Scientist: The target is an HTH cro/C1-type domain-containing protein.

Target sequence: MDKISLSTLGQHLQQLRTTRGWSLSQLASMAGIAKSNLSRLEQGNGNPTLDTLWRLAVHLEVPFGTLVAPISAPLDEDGVQVQLLDQGRDKPPVDVYWMRCAPWTERQAEAHTPGARENITVISGQLAVGPINAIQTVSAGETISFDADQMHSYRTEESWATLMMTIVYLRGEAPHT

Starting binder: GDDDDFEDEIERFLREFEKGLKEVLSKNSDLDEESIEALARRIARGVREFLRERFRRRRRRRR

Predicted starting complex, target first:
């Protein structure tokens, strides 16, 4: 992530946190990251992982797309690129991402927001993806859906995989169906 | 032609994308079927526009 994107993200993260009345200490503790690391991130410094950003969104109680919406550039980490295409203003909230995985890439993703469900449709290439105990190989034109509030994995072999990823969040209303 | 094949590929992708999205919306919401259809169509429209733009630029600028 470039410095301009880091600065934009940090300012937005700080705004989201302070608007919700959270101190640096409270948010850092809830997200399982050091207070100094959160402070550095809010100041536009550091190198946040995708998992760190997801944990922050979970504990700020916003869709991931709301956290990263001000960034115009794709998020790029260890062979994985993610670009927000549509931020969920719907009910339920729905985020839409364009995602690319370089050859010989493996990402182990931590659980997302409770109740979130992920839908992936592959545009090109092939991807081994899903919950750790239910990984499936999907190719261009194929779709997989799974509960994203558990550990899940994305893996490529010799070719790039390009895909459209949708995350559908719960409304947060009771009762749940 | 080639343009027709390109559009056919996009539309084939979008049908599968919408199908998966509707299934997830059905599981994750209290929306009725009409509302699920409308939301899925709105999202698919945006995805179609993105894919048309991305593939058009890549085809014309590939070096």
């Amino acid at each position: 992530m470039d410095k301009i994107s880091l600065s934009t993200l940090g300012q937005h993260l700080q705004q989201l946190r302070t608007t919700r009345g959270w101190s640096l200490s409270q948010l850092a503790s809830m997200a399982g990251i050091a207070k100094s690391n959160l402070s550095r991130l809010e100041q536009g410094n550091g190198n946040p992982t995708l998992d760190t950003l997801w944990r922050l969104a979970v504990h700020l109680e916003v869709p991931f797309g709301t956290l990263v919406a001000p960034i115009s550039a794709p998020l790029d980490e260890d062979g994985v690129q993610v670009q927000l295409l549509d931020q969920g203003r719907d009910k339920p909230p729905v985020d839409v991402y364009w995602m690319r995985c370089a050859p010989w890439t493996e990402r182990q993703a931590e659980a997302h927001t409770p109740g979130a469900r992920e839908n992936i449709t592959v545009i090109s290439g092939q991807l081994a993806v899903g919950p750790i105990n239910a990984i499936q190989t999907v190719s261009a034109g194929e779709t997989i859906s799974f509960d994203a509030d558990q550990m899940h994995s994305y893996r490529t072999e010799e070719s790039w995989a390009t895909l459209m990823m949708t995350i559908v969040y719960l409304r947060g209303e009771a009762p749940h169906t | 032609g080639d343009d027709d094949d390109f559009e056919d590929e996009i539309e084939r992708f979008l049908r599968e994308f919408e199908k998966g999205l509707k299934e997830v919306l059905s599981k994750n919401s209290d929306l009725d079927e009409e509302s699920i259809e409308a939301l899925a169509r709105r999202i698919a429209r945006g995805v179609r526009e993105f894919l048309r733009e991305r593939f058009r630029r890549r085809r014309r600028r590939r070096r």

All structures and outcomes here are model predictions, with no experimental test behind them.

The first candidate edits the binder with E16S, N28Y and S35G. How does it fare?

Colleague: It is predicted to bind more tightly and becomes the incumbent. On the binder's first helix, Glu16 rests against target Thr121 and Thr143, whereas Ser16 hydrogen-bonds to Thr143 and the Gly141 backbone. Binder Tyr28 trades asparagine's bonds to the target backbone for a hydrogen bond to Arg117 and packing against Arg117 and Leu170. Binder position 35 makes no lasting contact, so the other two edits seem likelier contributors.

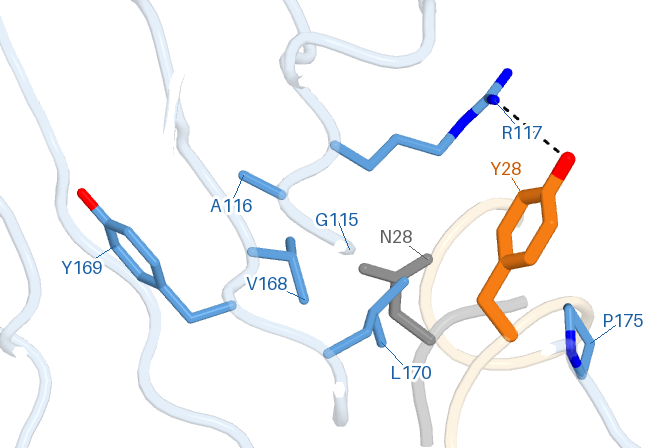
N28Y near target Arg117, Val168 and Leu170, with the old side chain gray, the new one orange and target residues blue. Throughout, dashed lines are the polar contacts of just the one model drawn; the description keeps to bonds found in a majority of the models.

Scientist: What about L21Q, D30Q and L39Y?

Colleague: That candidate comes out far behind in the prediction, with no reliable placement on the target. In the incumbent, Leu21 grazes target Val94 and Val168, Leu39 meets target Asp90, and loop residue Asp30 has no steady partner. Glutamine may suit those valines poorly, but without a trustworthy structure that is a guess.

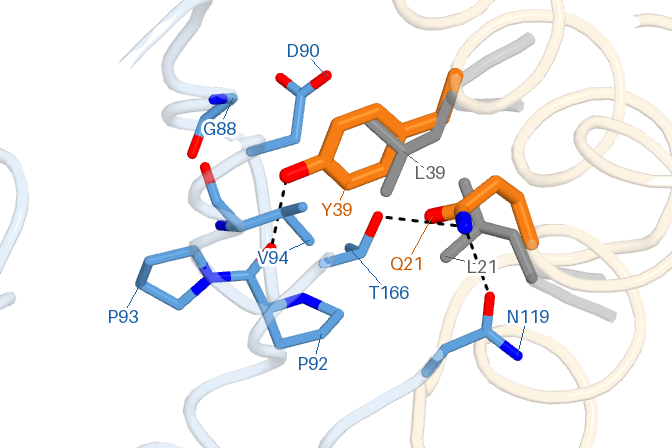
L39Y and L21Q with target Asp90, Val94, Asn119 and Thr166.

Scientist: And D2E with F50A?

Colleague: Binding is predicted to be much weaker. Binder position 2 stays out of the interface. On the second helix, Phe50 lies against target Leu85 and Trp98, while alanine only brushes Leu85, so lost hydrophobic contact is the probable cost.

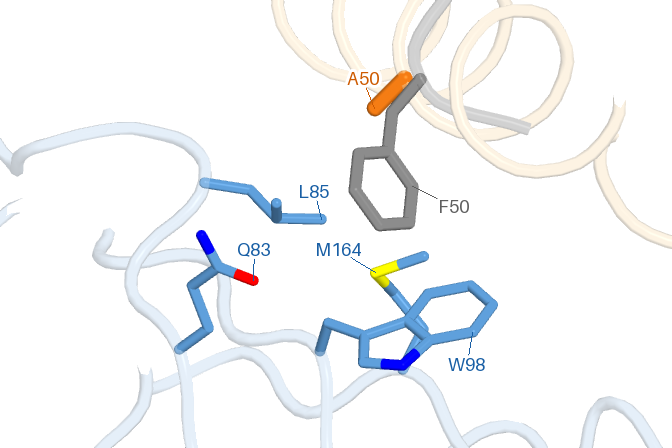
F50A with target Leu85, Trp98 and Met164.

Scientist: How do L21M and R54L do?

Colleague: They are computed to be strongly unfavorable. Binder Met21 reaches target Val94 and Thr166 more fully than leucine, but Leu54 gives up most of arginine's contact with target Trp98. That loss may outweigh the gain, though neither edit is isolated.

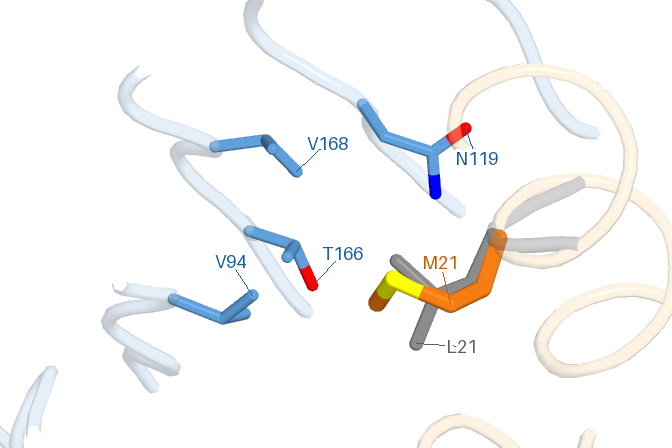
L21M with target Val94, Asn119, Thr166 and Val168.

Scientist: What happens with S29L, L39F and V47E?

Colleague: The candidate is predicted to bind far more weakly, and its position on the target is uncertain. The incumbent's Ser29, Leu39 and Val47 touch target Pro92, Asp90 and Met164, respectively. Burying a charged glutamate against methionine is one plausible problem.

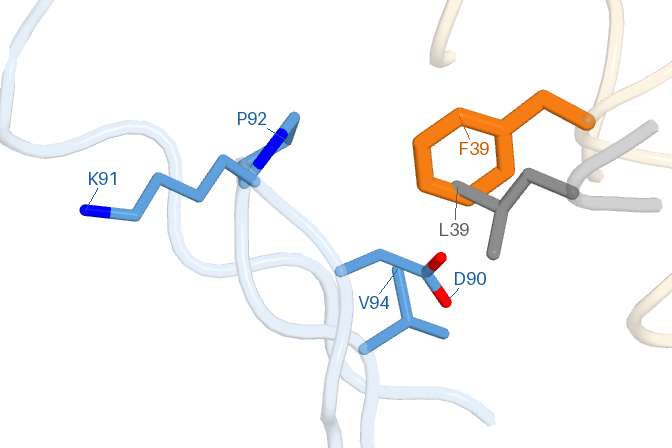
L39F with target Asp90, Lys91, Pro92 and Val94.

Scientist: Suppose the edits are F17Y and V47Y?

Colleague: They come out well behind in the prediction. Binder Tyr17 keeps phenylalanine's packing and adds hydrogen bonds to target Asn119 and Thr166. Binder Tyr47 extends beyond target Met164 to Leu85 and Val96 and bonds to the target backbone. Meanwhile, binder Phe13 loses target Thr121 and Met164, and binder Val24 loses target Val168. With so much gained as well, the contacts don't readily explain the drop.

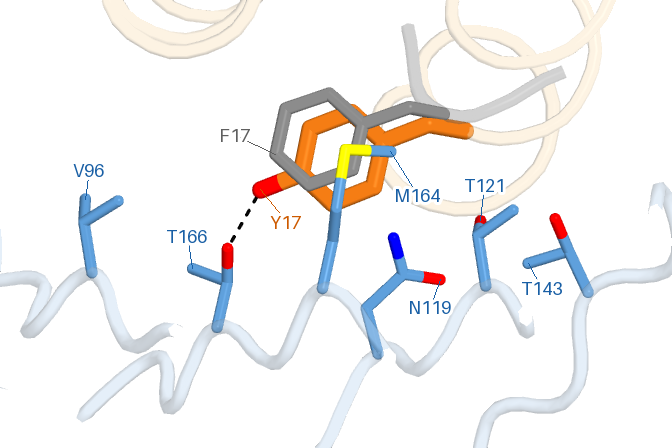
F17Y with target Asn119, Thr121, Met164 and Thr166.

Scientist: What of F17L, L31F and L51I?

Colleague: This set is computed to be very unfavorable. Binder Leu17 keeps target Thr121 but loses the ring's contacts with Met164 and Thr166, and binder Ile51 loses leucine's faint touch on the target. In the binder's loop, Phe31 adds target Lys91, but Ser16 and Tyr28 each shed a hydrogen bond. The first helix may be less well seated.

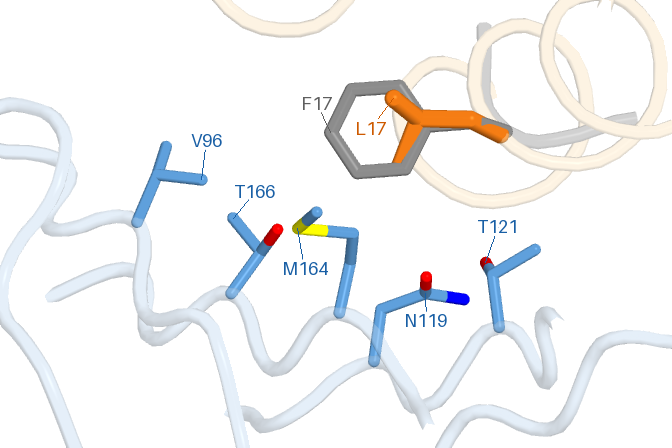
F17L with target Thr121, Met164 and Thr166.

Scientist: How about G46I with R54Y?

Colleague: That pair comes out ahead in the prediction and joins the incumbent. Binder Ile46 reaches target Asp86, where glycine offers no side chain, and may also steady the second helix. Binder Tyr54 only skims target Trp98, Ser124 and Thr162, replacing arginine's firmer contact with Trp98, while binder Leu51 settles against target Ile123. Either edit could be responsible.

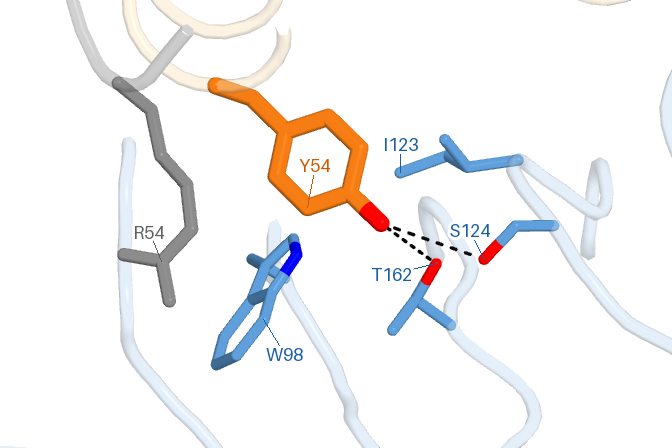
R54Y with target Trp98, Ile123, Ser124 and Thr162.

Scientist: From there, what do Y28E, F50I and Y54F do?

Colleague: The candidate is predicted to bind much more weakly. Binder Glu28 keeps target Leu170 but loses Arg117, despite their opposite charges. Binder Ile50 loses target Met164, while binder Phe54 gains closer contact with target Trp98 and Ile123. Perhaps the target arginine is better served by a ring lying along it than by a nearby acid.

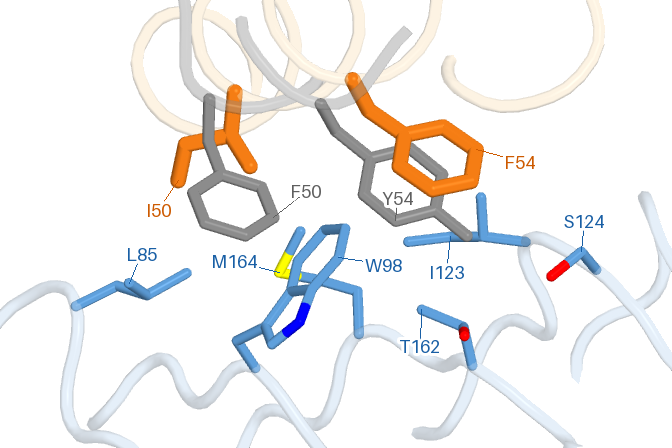
F50I and Y54F with target Leu85, Trp98, Ile123 and Met164.

Scientist: And G20Y, Y28E and S29F together?

Colleague: They fall far behind in the prediction, and no dependable bound arrangement emerges. The incumbent's Gly20 sits close to target Asn119 and Thr143, and its Ser29 against target Pro92. Large rings might not fit there, and removing binder Tyr28 could add to the cost.

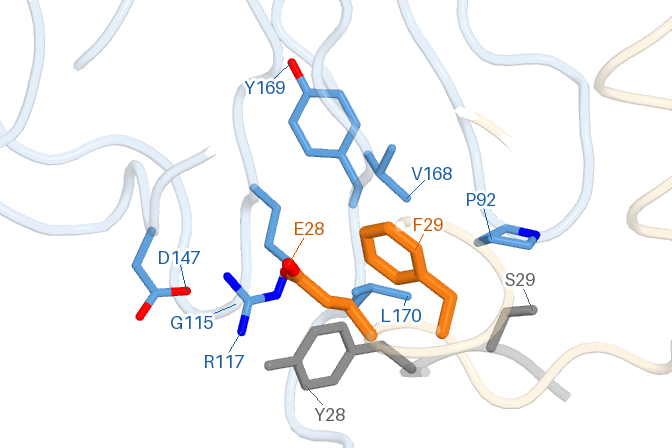
Y28E and S29F, overlaid on the earlier design's pose, with target Pro92, Arg117 and Leu170.

Scientist: What comes of F13D and I43S?

Colleague: Predicted binding is about the same, so the incumbent stays. Binder Phe13 covers target Thr121, Val122, Ile123 and Met164, whereas aspartate keeps only Ile123. Binder Ser43 retains little of isoleucine's contact with target Val96, though binder Ile46 picks up target Leu85. Those two large side chains may matter less than their contacts suggest.

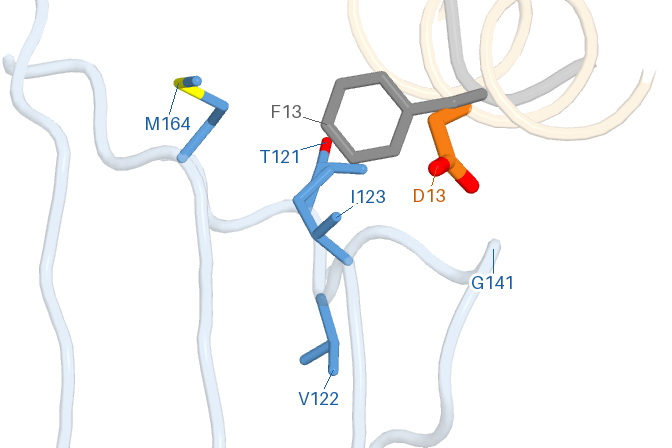
F13D with target Thr121, Val122, Ile123 and Met164.

Scientist: How does a candidate with Y28W, F50W and Y54L compare?

Colleague: It is computed to be strongly unfavorable. Both tryptophans keep their predecessors' packing partners, but binder Leu54 only grazes target Trp98, and binder Lys27 comes near the similarly charged target Arg117. Repulsion or extra bulk may contribute, though the contacts change little for so large a fall.

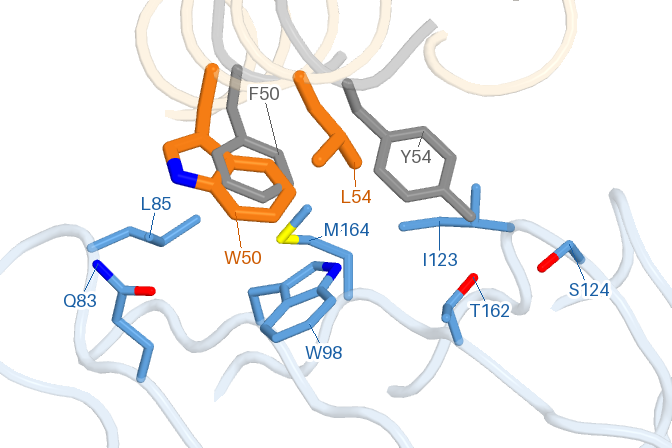
F50W and Y54L with target Leu85, Trp98, Thr162 and Met164.

Scientist: What about F13L, V47A and F50V?

Colleague: This candidate is predicted to bind more tightly and takes over as the incumbent. Binder Leu13 keeps only target Ile123, but binder Ala47 still meets target Met164, and binder Val50 still spans target Leu85, Trp98 and Met164. Binder Tyr54 now rests against target Thr162. Shrinking these side chains together may let the helices sit more snugly on the target's strands.

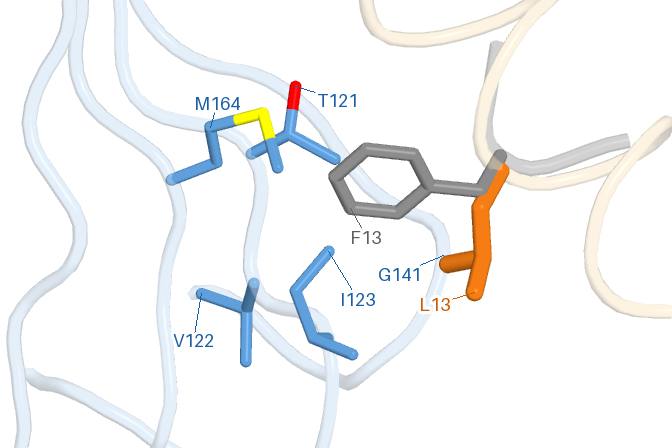
F13L with target Thr121, Ile123 and Met164.

Scientist: Where do F17L, L39M and L51Y land?

Colleague: Behind, in the prediction. Binder Leu17 holds target Met164 but loses Thr121 and Thr166. Binder Met39 adds target Val94, while binder Tyr51 loses target Trp98, and binder Tyr28 no longer hydrogen-bonds to target Arg117. Leucine again covers less than the ring at position 17, a plausible part of the cost.

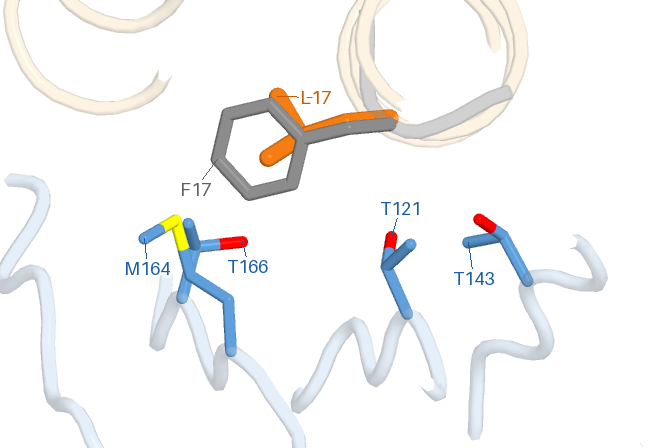
F17L with target Thr121, Thr143, Met164 and Thr166.

Scientist: And Y28D, L31Q and L51F?

Colleague: They are computed to be unfavorable. Binder Asp28 gives up tyrosine's hold on target Arg117 and Leu170, and binder Phe51 loses target Trp98. Binder Gln31 exchanges target Pro92 for Lys91, bonding to its backbone, which apparently doesn't compensate.

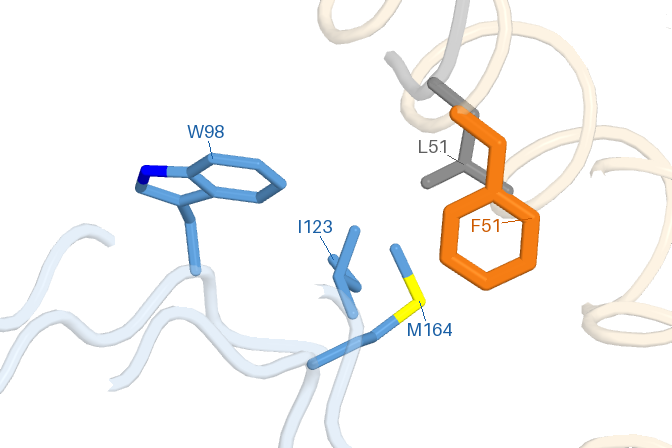
L51F with target Trp98, Ile123 and Met164.

Scientist: What do S29A, I46W and A47S give?

Colleague: Far weaker predicted binding. Binder Ala29 stays on target Pro92, and binder position 46 shifts from target Asp86 to Leu85. Binder Ser47 still touches target Met164, but binder Val50 no longer does. A hydroxyl beside methionine, or tryptophan's bulk, could disturb the fit, though the contacts leave the cause unclear.

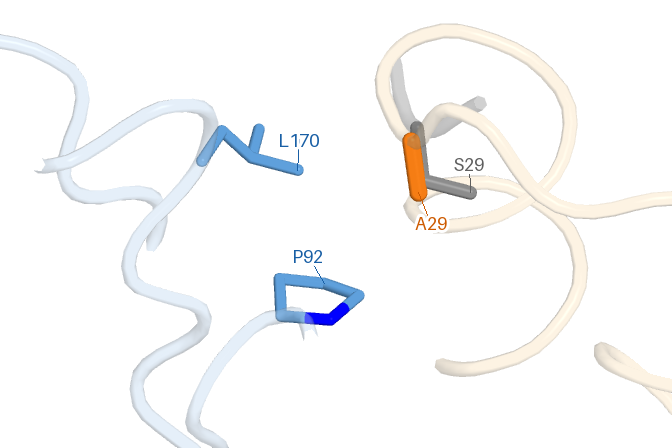
S29A with target Pro92 and Leu170.

Scientist: How about A47Y with Y54W?

Colleague: They come out roughly level in the prediction and aren't kept. Binder Tyr47 adds target Leu85, Val96 and Tyr97, with hydrogen bonds to the backbone of Tyr97 and Met165. Binder Trp54 adds target Ser124, while binder Val50 loses target Met164. There seems to be room for these rings here, without a net benefit.

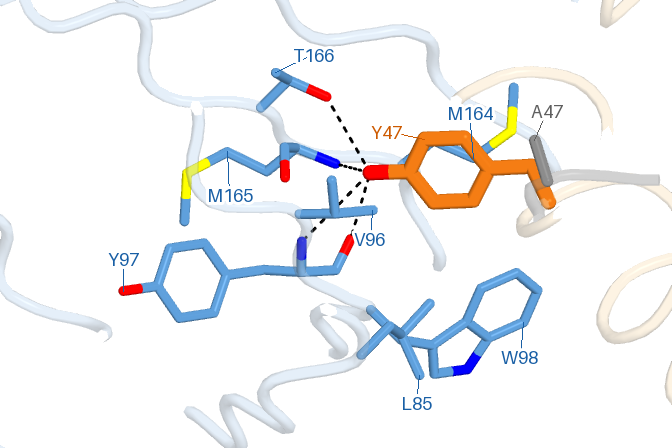
A47Y with target Leu85, Val96, Tyr97, Met164 and Met165.

Scientist: And F17H with V24I?

Colleague: The pair is computed to be about neutral, so the incumbent stands. Binder His17 keeps a ring against target Thr121 and Met164 and hydrogen-bonds to Asn119, Thr121 and Thr166. Binder Ile24 adds target Asn119 and Ser145, but binder Val50 and Leu51 both lose target Met164. The new bonds may just offset those losses and the cost of burying a polar ring.

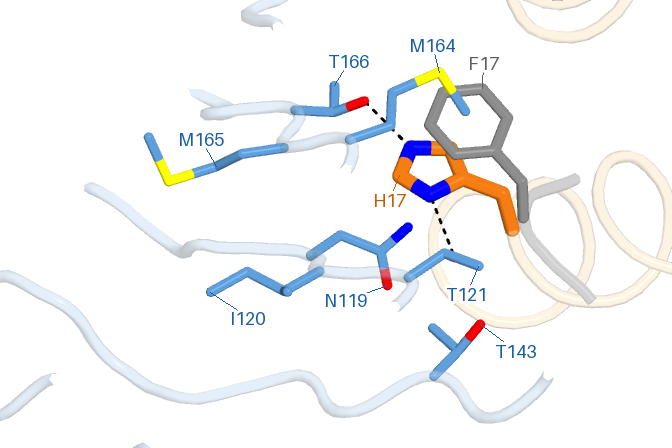
F17H with target Asn119, Thr121, Met164 and Thr166.

Scientist: Which design is best overall?

Colleague: The incumbent carrying F13L, E16S, N28Y, S35G, G46I, V47A, F50V and R54Y. It is predicted to bind far more tightly than the start, with a confidently modelled interface.

Final binder: GDDDDFEDEIERLLRSFEKGLKEVLSKYSDLDEEGIEALARRIARIAREVLREYFRRRRRRRR

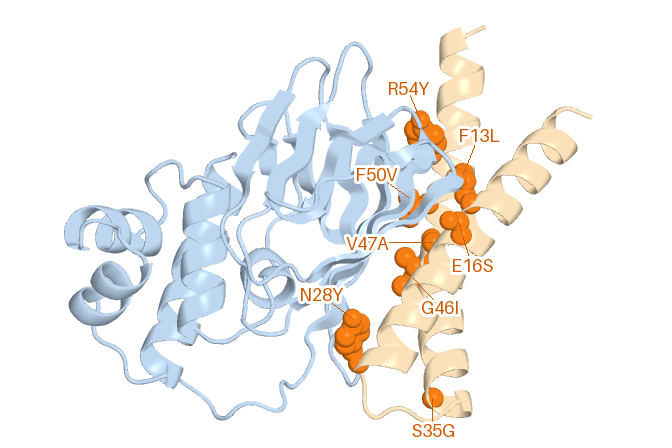
The whole final complex, with the target pale blue, the binder pale orange and side chains that differ from the start as orange spheres.

Scientist: So what does this target want from a binder?

Colleague: The predictions favor two helices laying mostly nonpolar side chains across its strands, although grouped edits make each position's preference an inference. On the first helix, they favor Ser16 bonding to target Gly141 and Thr143, a ring at 17 over target Thr121 and Met164, and Tyr28 along target Arg117 and Leu170. Binder position 13 needs no ring.

On the second helix, they favor compact Ala47, Val50 and Leu51 around target Met164 and Trp98, flanked by binder Ile46 and Tyr54. Binder Arg42 forms salt bridges with target Asp86 and Asp90, though no edit probes it.

The predictions lean against leucine at binder position 17, acids at 28, glutamate or serine at 47, alanine at 50, rings at 51 and leucine at 54. They appear to favor side chains that fit well together over simply adding bulk or hydrogen bonds.